Researcher: The starting design is a 63-residue minibinder against a DUF4251 domain-containing protein from Mucilaginibacter.

Target: MMKKYLLAVIMLFLGFSKVQAQHINFQDMLSLVGASTAQINQFLTVGKKFEFLSTDMTQGIPVNKYQNRYGADGFRETVITGMGTRQVDGKVLHVLSYTTTSVKHINELIKQITKYGYPLTFKGNDNDKMIRTYESDLYSVAVYTPLPGKSGYYSVEVHEKRLITLD

Starting design: SREEKLRKIRKLASEIEEALKQGNEGKAAPLFKQLLKTAGDDEELRQVAIALVLFILQIAASQ

Predicted starting complex, target first:
Amino acid sequence: MMKKYLLAVIMLFLGFSKVQAQHINFQDMLSLVGASTAQINQFLTVGKKFEFLSTDMTQGIPVNKYQNRYGADGFRETVITGMGTRQVDGKVLHVLSYTTTSVKHINELIKQITKYGYPLTFKGNDNDKMIRTYESDLYSVAVYTPLPGKSGYYSVEVHEKRLITLD
Amino acid sequence: SREEKLRKIRKLASEIEEALKQGNEGKAAPLFKQLLKTAGDDEELRQVAIALVLFILQIAASQ
Repeated sequence: MMKKYLLAVIMLFLGFSKVQAQHINFQDMLSLVGASTAQINQFLTVGKKFEFLSTDMTQGIPVNKYQNRYGADGFRETVITGMGTRQVDGKVLHVLSYTTTSVKHINELIKQITKYGYPLTFKGNDNDKMIRTYESDLYSVAVYTPLPGKSGYYSVEVHEKRLITLD
Repeated sequence: SREEKLRKIRKLASEIEEALKQGNEGKAAPLFKQLLKTAGDDEELRQVAIALVLFILQIAASQ
């Protein structure tokens, strides 16, 4: 009884998410920030049709880059994973970086962040970009948008604030 | 604490993924129930738990 009921709910969510989540949404980012390399690779390259681009070693930490160059309506998405701050005990506070060329999509992401209940805690400017930070005690979410009259990409960074993921 | 609950949620999600890879729905179902129980009525934990379940299901479906 419970098995059948839960499976039906899971299948409904999966179908609904696939229809609505053609691009990376905020829900995906919360899952990806703490996911293993294998999980990230499977989700992005098979599930979302991203292409793996590169691995760069930053201070001995592998940083992986994925890109979807042929997304819906011709825009691009980039996901950078593996970033983080290594703690003294070898555990990592992870960071996920997402970049899009679409102003429509970044505005939808901001709506999702606020719908998830993350209050705005900082708003400021840096060179060419406006920075907005939304926080809980578990995650910090930074949104970067170009200032008026400037060109550039739109970005979201999700930072773990607690050691949630096992290394 | 909320940290400990989230760690448990992520561990349960990994166990669910492993069970689904083995085709063991009987093992996955109680783990899913336990995952949602761990999130309880904490809105952020519930949303992260749902996100992880959908993420795991998408990975399993792409196997």

How does it sit?

Modeller: Binder helix 3 lies along the target's helices, with Phe55 nestled among target Ser31, Leu32, Ala35, Gln39 and Phe43. Helix 1 reaches target Asp137, Leu138 and Arg162, while helix 2 makes little contact. All structures and binding changes here are computational predictions, not observations.

Researcher: The starting design is our working design. What about the binder mutations p.Glu3Gln, p.Glu25Asp and p.Gln47Met? Glu3 forms a salt bridge with target Arg162, Glu25 grazes target Lys3 and Leu7, and Gln47 rests against target Tyr116.

Modeller: The predicted effect is negative. Gln3 meets target Leu163, Asp25 stays peripheral, and Met47 adds target Leu30 and Tyr118. Losing the salt bridge may outweigh that packing, though no mutation is isolated.

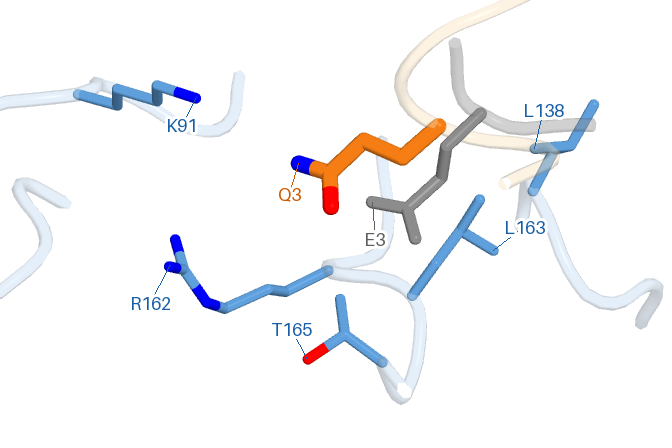
Close-up of p.Glu3Gln near target Arg162 and Leu163, with the old side chain gray, the new one orange and target residues blue. Dashes in these pictures mark polar contacts in a single prediction; some don't hold up in repeat predictions, and the text doesn't count them.

Researcher: And p.Ala29Arg, where helix 2 touches target Lys3?

Modeller: It is a poorer predicted binder. Arg29 finds no lasting partner, perhaps because a long cation is unwelcome beside lysine.

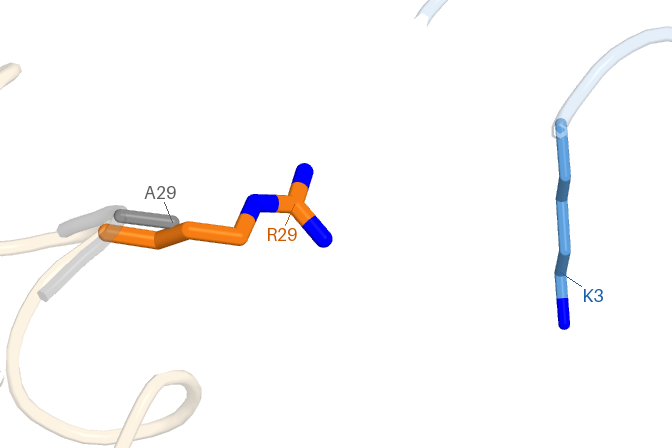
Close-up of p.Ala29Arg with target Lys3.

Researcher: Take p.Phe32Leu, p.Glu44Arg and p.Phe55Leu. Phe32 has no stable target contact, Glu44 hydrogen-bonds to target Tyr118 and Ser136, and Phe55 has its five neighbours.

Modeller: The predicted effect is strongly negative. Leu32 reaches target Leu6, but Arg44 trades those bonds for backbone ones, and Leu55 loses target Ala35 and Gln39. Either loss could matter.

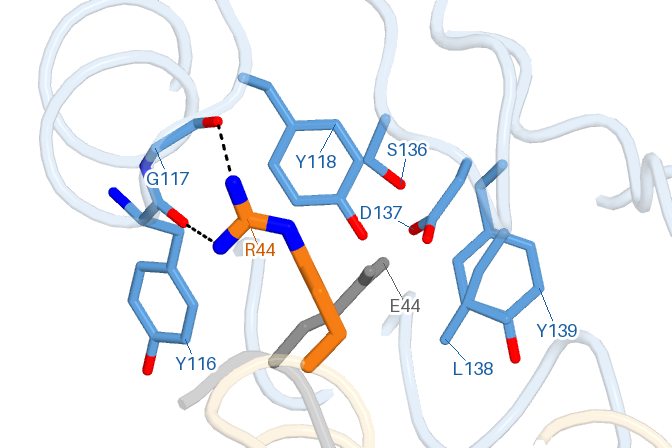
Close-up of p.Glu44Arg with target Tyr116, Gly117, Tyr118 and Ser136.

Researcher: What of p.Arg2Asn, p.Leu6Gln and p.Phe32Tyr? Arg2 pairs with target Asp137, Leu6 lies against target Leu138, Tyr139 and Ile164, and Phe32 lacks a partner.

Modeller: That gives a much poorer predicted binder. Asn2 loses the salt bridge, Gln6 hydrogen-bonds to target Tyr139, and Tyr32 stays unengaged. The missing charge and a polar group in a greasy patch are both plausible causes.

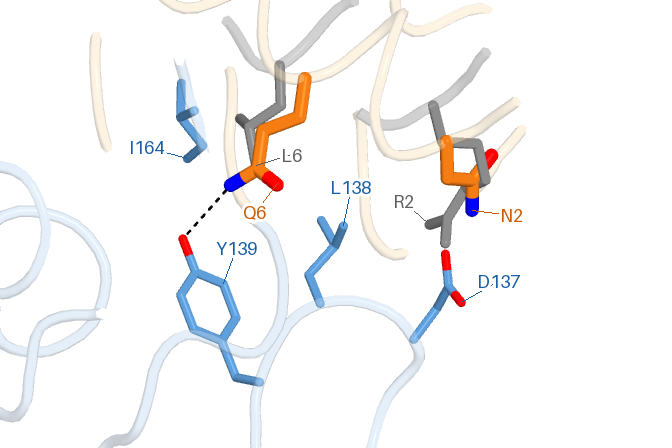
Close-up of p.Leu6Gln and p.Arg2Asn with target Asp137, Leu138, Tyr139 and Ile164.

Researcher: Suppose p.Phe55His alone, in that pocket between target Leu32 and Phe43?

Modeller: The predicted effect is large and negative. The binder shifts, and His55 keeps only target Phe43 while hydrogen-bonding to target Asp28. The pocket seems to need a large, nonpolar ring.

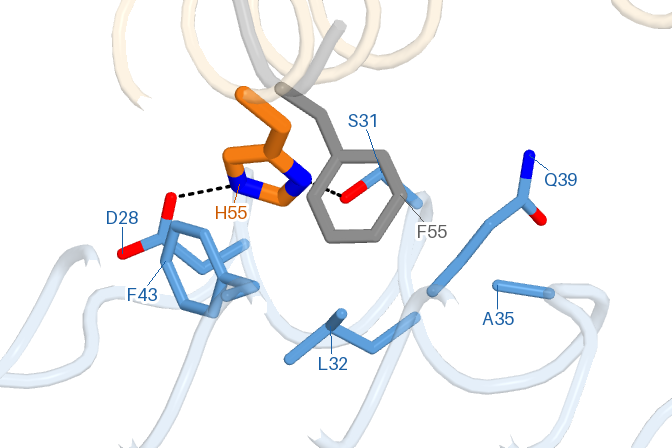
Close-up of p.Phe55His with target Asp28, Leu32 and Phe43.

Researcher: How about p.Leu6Thr, p.Phe32Met and p.Ile59Val? Leu6 covers the target's Leu138 patch, Phe32 is unengaged, and Ile59 meets target Gln39, Gln42 and Phe43.

Modeller: This is a far poorer predicted binder, with no reliable placement from which to read contacts. Shrinking two hydrophobic contact residues together may be responsible.

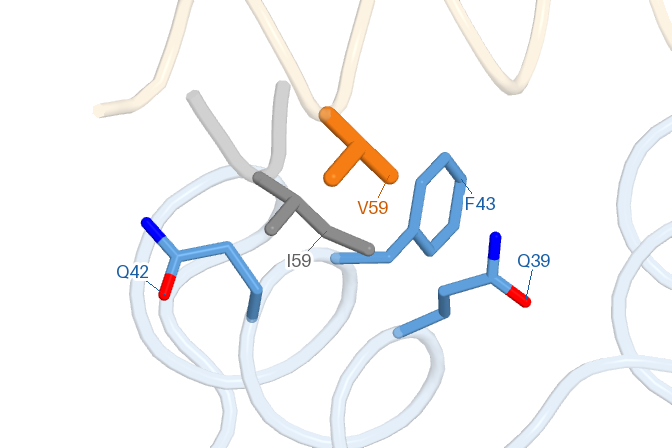
Close-up of p.Ile59Val with target Gln39, Gln42 and Phe43.

Researcher: Consider p.Arg10Met, p.Phe32Ile and p.Ala51Ser. Arg10 bonds to the target backbone at Ser31 and Gly34, Phe32 is unengaged, and Ala51 sits against target Gln27, its backbone bonded to target Ser31.

Modeller: The predicted effect is sharply negative. Met10 retains only target Ile164, Ile32 brushes target Leu7, and Ser51 keeps alanine's contacts. The cause could be lost hydrogen bonds or a hydroxyl in a tight spot.

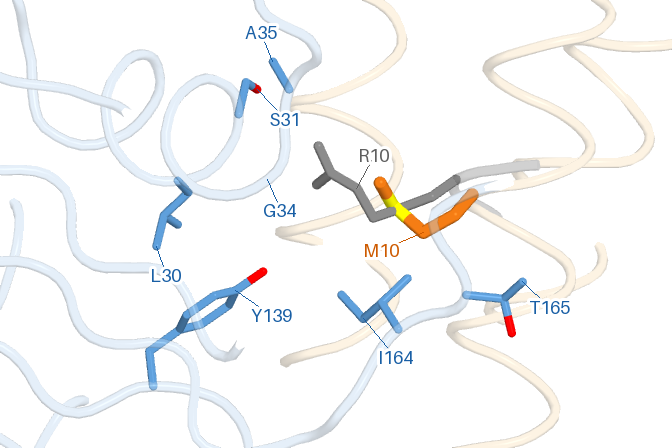
Close-up of p.Arg10Met with target Ser31, Gly34 and Ile164.

Researcher: And p.Ala51Asn by itself, beside target Gln27 and Ser31?

Modeller: A much poorer predicted binder results. Asn51 adds a hydrogen bond to target Tyr116, yet helix 1 loses contacts with target Tyr139, Arg162 and Leu163. This close approach probably suits a small, nonpolar residue.

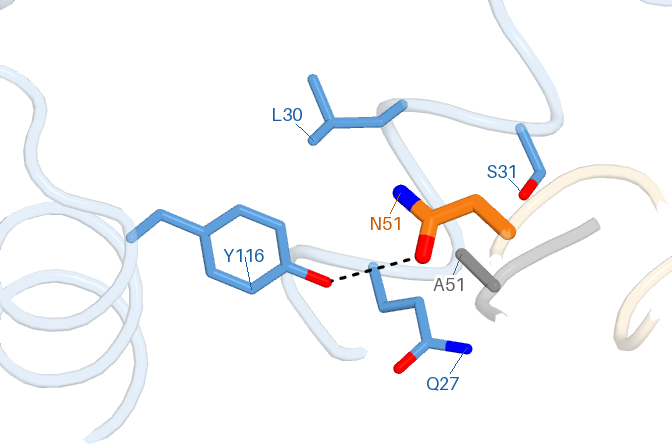
Close-up of p.Ala51Asn with target Gln27, Ser31 and Tyr116.

Researcher: What about p.Gln47Trp, p.Leu54Lys and p.Ile56His? Gln47 touches target Tyr116, Leu54 touches target Phe13, and Ile56 has no regular partner.

Modeller: The predicted effect is about neutral. Trp47 adds target Gln27, Lys54 moves to target Leu14, and His56 skims target Gln39. These positions may be tolerant, or their effects may cancel.

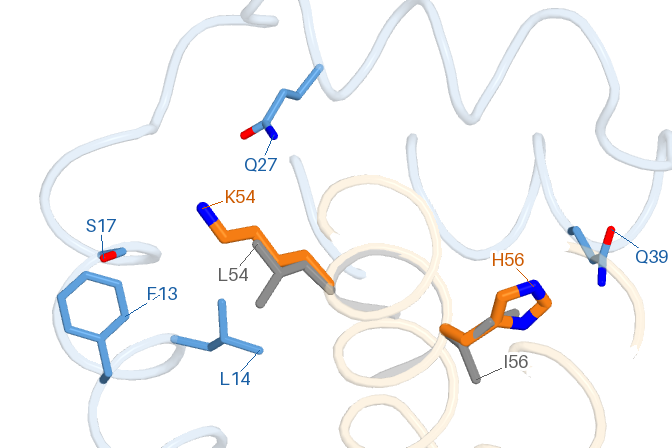
Close-up of p.Leu54Lys and p.Ile56His with target Phe13, Leu14 and Gln39.

Researcher: And p.Ile50Leu, which only grazes target Gln27?

Modeller: Its predicted effect is negative. Leu50 makes the same faint contact while helix 1's contacts rearrange, so nothing local explains the result.

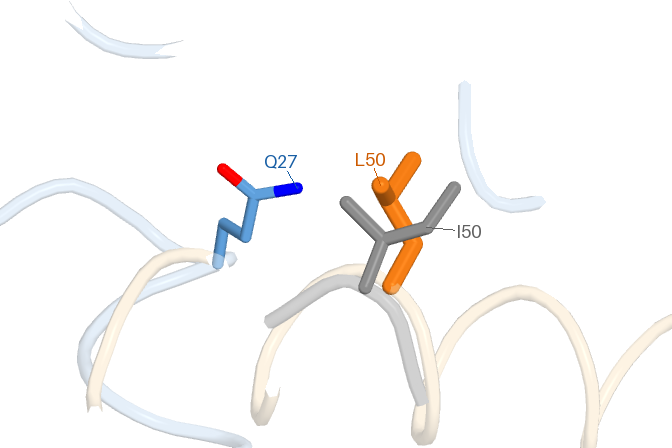
Close-up of p.Ile50Leu with target Gln27.

Researcher: Take p.Arg2Lys, p.Phe32Tyr and p.Leu52Phe. Arg2 contacts target Asp137 and Leu138, Phe32 is unengaged, and Leu52 leans on target Ser31.

Modeller: This is a better predicted binder and becomes the working design, with all three mutations. Lys2 keeps the salt bridge, Tyr32 reaches target Tyr5 and Val9, and Phe52 stays against target Ser31. Added aromatic packing may help, but the credit cannot be divided.

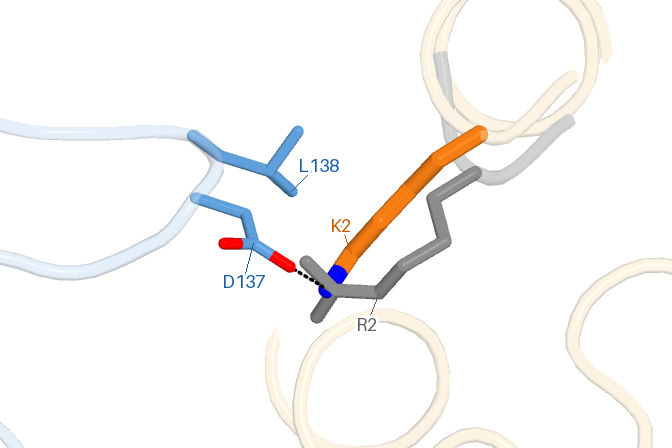
Close-up of p.Arg2Lys with target Asp137 and Leu138.

Researcher: On that background, p.Arg10Phe? Arg10 bonds to the target's Ser31 backbone and touches target Gly34 and Ile164.

Modeller: Predicted binding is essentially unchanged, so Arg10 stays. Phe10 loses the bond but keeps both packing partners, and binder Phe52 gains target Ala35. Packing can apparently stand in for the bond.

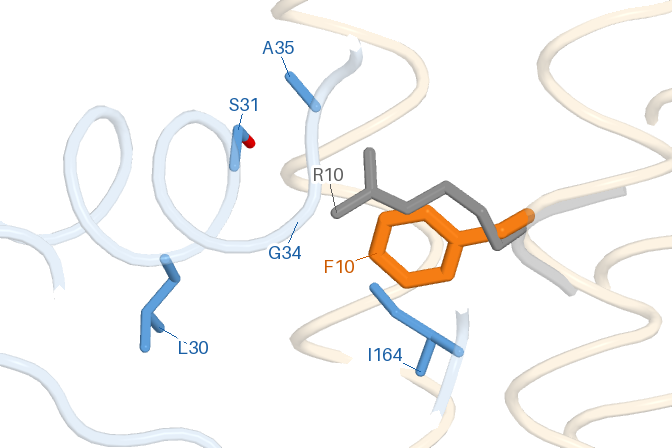
Close-up of p.Arg10Phe with target Ser31, Gly34 and Ile164.

Researcher: What of p.Lys2Tyr, p.Arg7Lys and p.Glu25Arg? Lys2 pairs with target Asp137, Arg7 lies against target Ile164, and Glu25 touches target Leu6.

Modeller: The predicted effect is strongly negative. The binder repositions, with Tyr2 at target Arg162, Lys7 brushing target Leu166 and Arg25 at target Phe13. As with Asn2, the salt bridge disappears, a likely but unisolated cause.

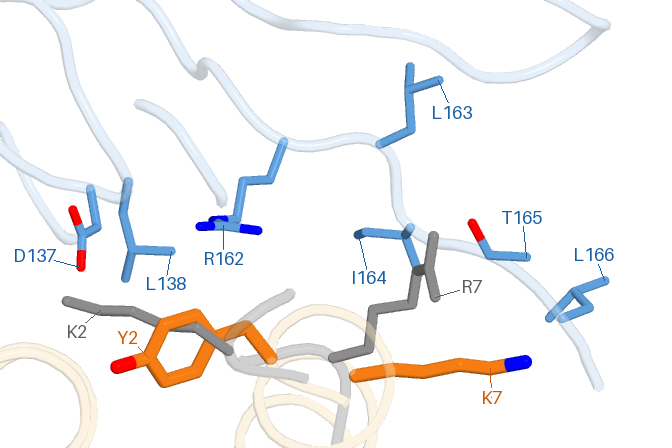
Close-up of p.Lys2Tyr and p.Arg7Lys with target Asp137, Arg162, Ile164 and Leu166.

Researcher: And p.Arg7Leu alone, at that contact with target Ile164?

Modeller: The predicted effect is positive, and Leu7 joins the working design. It has no persistent target contact, but binder Glu3 gains a salt bridge to target Lys91, and binder Arg10 bonds to target Tyr139. The benefit seems indirect, perhaps from helix 1 settling differently.

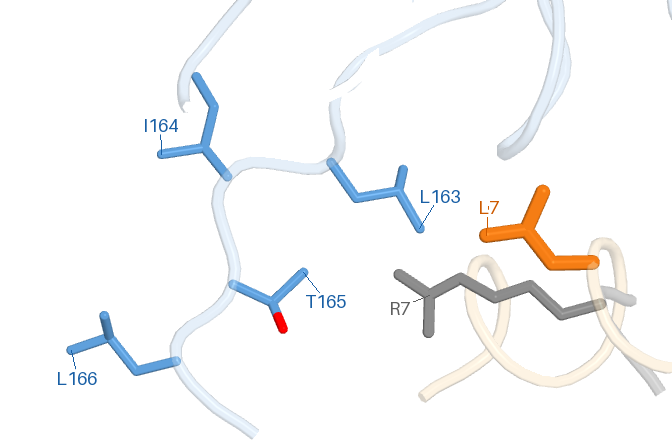
Close-up of p.Arg7Leu with target Leu163, Ile164 and Leu166.

Researcher: What about p.Arg10Glu? Arg10 now touches target Gly34, bonds to target Tyr139 and pairs with target Glu160.

Modeller: It makes a far poorer predicted binder. Glu10 loses those interactions and sits near target Glu160. Since neutral phenylalanine is tolerated, repulsion probably matters more than the missing positive charge.

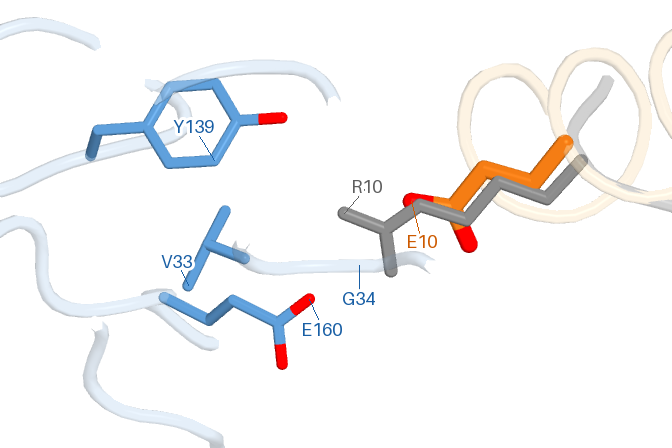
Close-up of p.Arg10Glu with target Gly34, Tyr139 and Glu160.

Researcher: And p.Ile59Phe, against target Gln39, Gln42 and Phe43?

Modeller: The predicted effect is large and negative. Phe59 loses target Gln39, and binder Phe52 and Ser62 lose hydrogen bonds to target Ser31 and Gln42. The ring may be too bulky for helix 3 to seat properly.

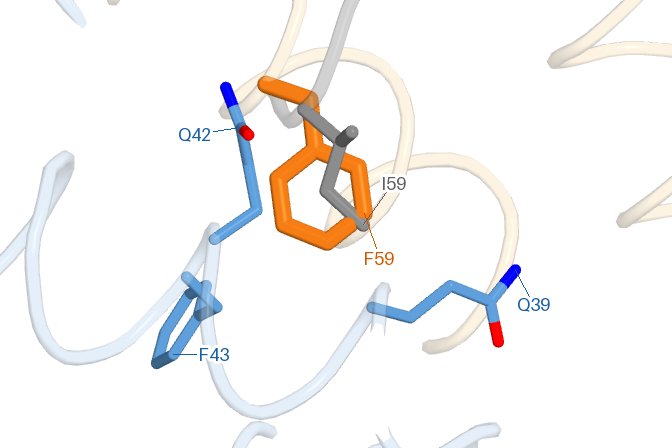
Close-up of p.Ile59Phe with target Gln39, Gln42 and Phe43.

Researcher: Consider p.Glu44Asp, p.Leu54Asp and p.Ser62Asn. Glu44 bonds to target Tyr118, Ser136 and the Asp137 backbone, Leu54 skims target Gln27, and Ser62 bonds to target Gln42.

Modeller: That design is a poorer predicted binder. Asp54 gains a bond to target Gln27, but Asn62 loses serine's, and Asp44 keeps only the backbone one, probably for lack of reach. Those losses may share the blame.

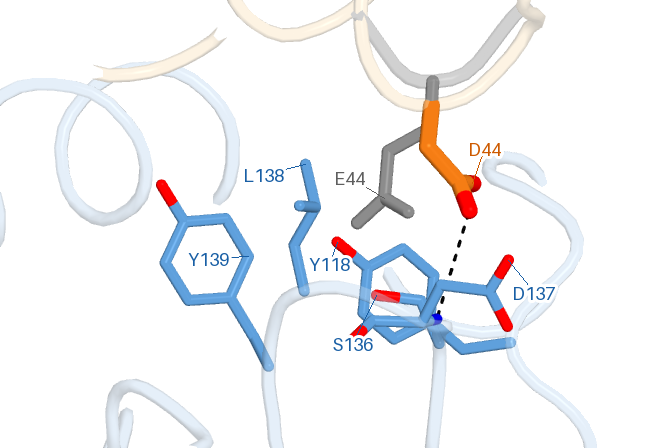
Close-up of p.Glu44Asp with target Tyr118, Ser136 and Asp137.

Researcher: Which design comes out best, and what does this target want?

Modeller: The working design with p.Arg2Lys, p.Arg7Leu, p.Phe32Tyr and p.Leu52Phe is a better predicted binder than the start, with a confidently modelled interface.

Final design: SKEEKLLKIRKLASEIEEALKQGNEGKAAPLYKQLLKTAGDDEELRQVAIAFVLFILQIAASQ

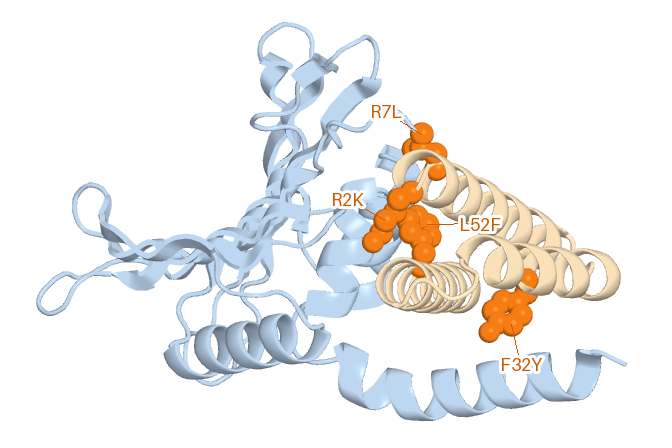
The whole final complex, with the target pale blue, the binder pale orange and side chains that differ from the start as orange spheres.

Modeller: On binder helix 3, the predictions favor phenylalanine at 55 between target Leu32 and Phe43, isoleucine at 59 beside target Gln39, and small alanine at 51 against target Ser31. With less certainty, since these change only in combinations, they favor Phe52 over target Gly34 and Ala35, Glu44 reaching target Tyr118 and Ser136, and Ser62 bonding to target Gln42.

On binder helix 1, they favor leucine at 7 and arginine or phenylalanine at 10 and, more tentatively, a cation at 2 for target Asp137, an acid at 3 for target Lys91, and leucine at 6 against target Leu138. They argue against an acid at binder position 10, polar residues at 51 or 55, extra bulk at 59, arginine at 29 and leucine at 50.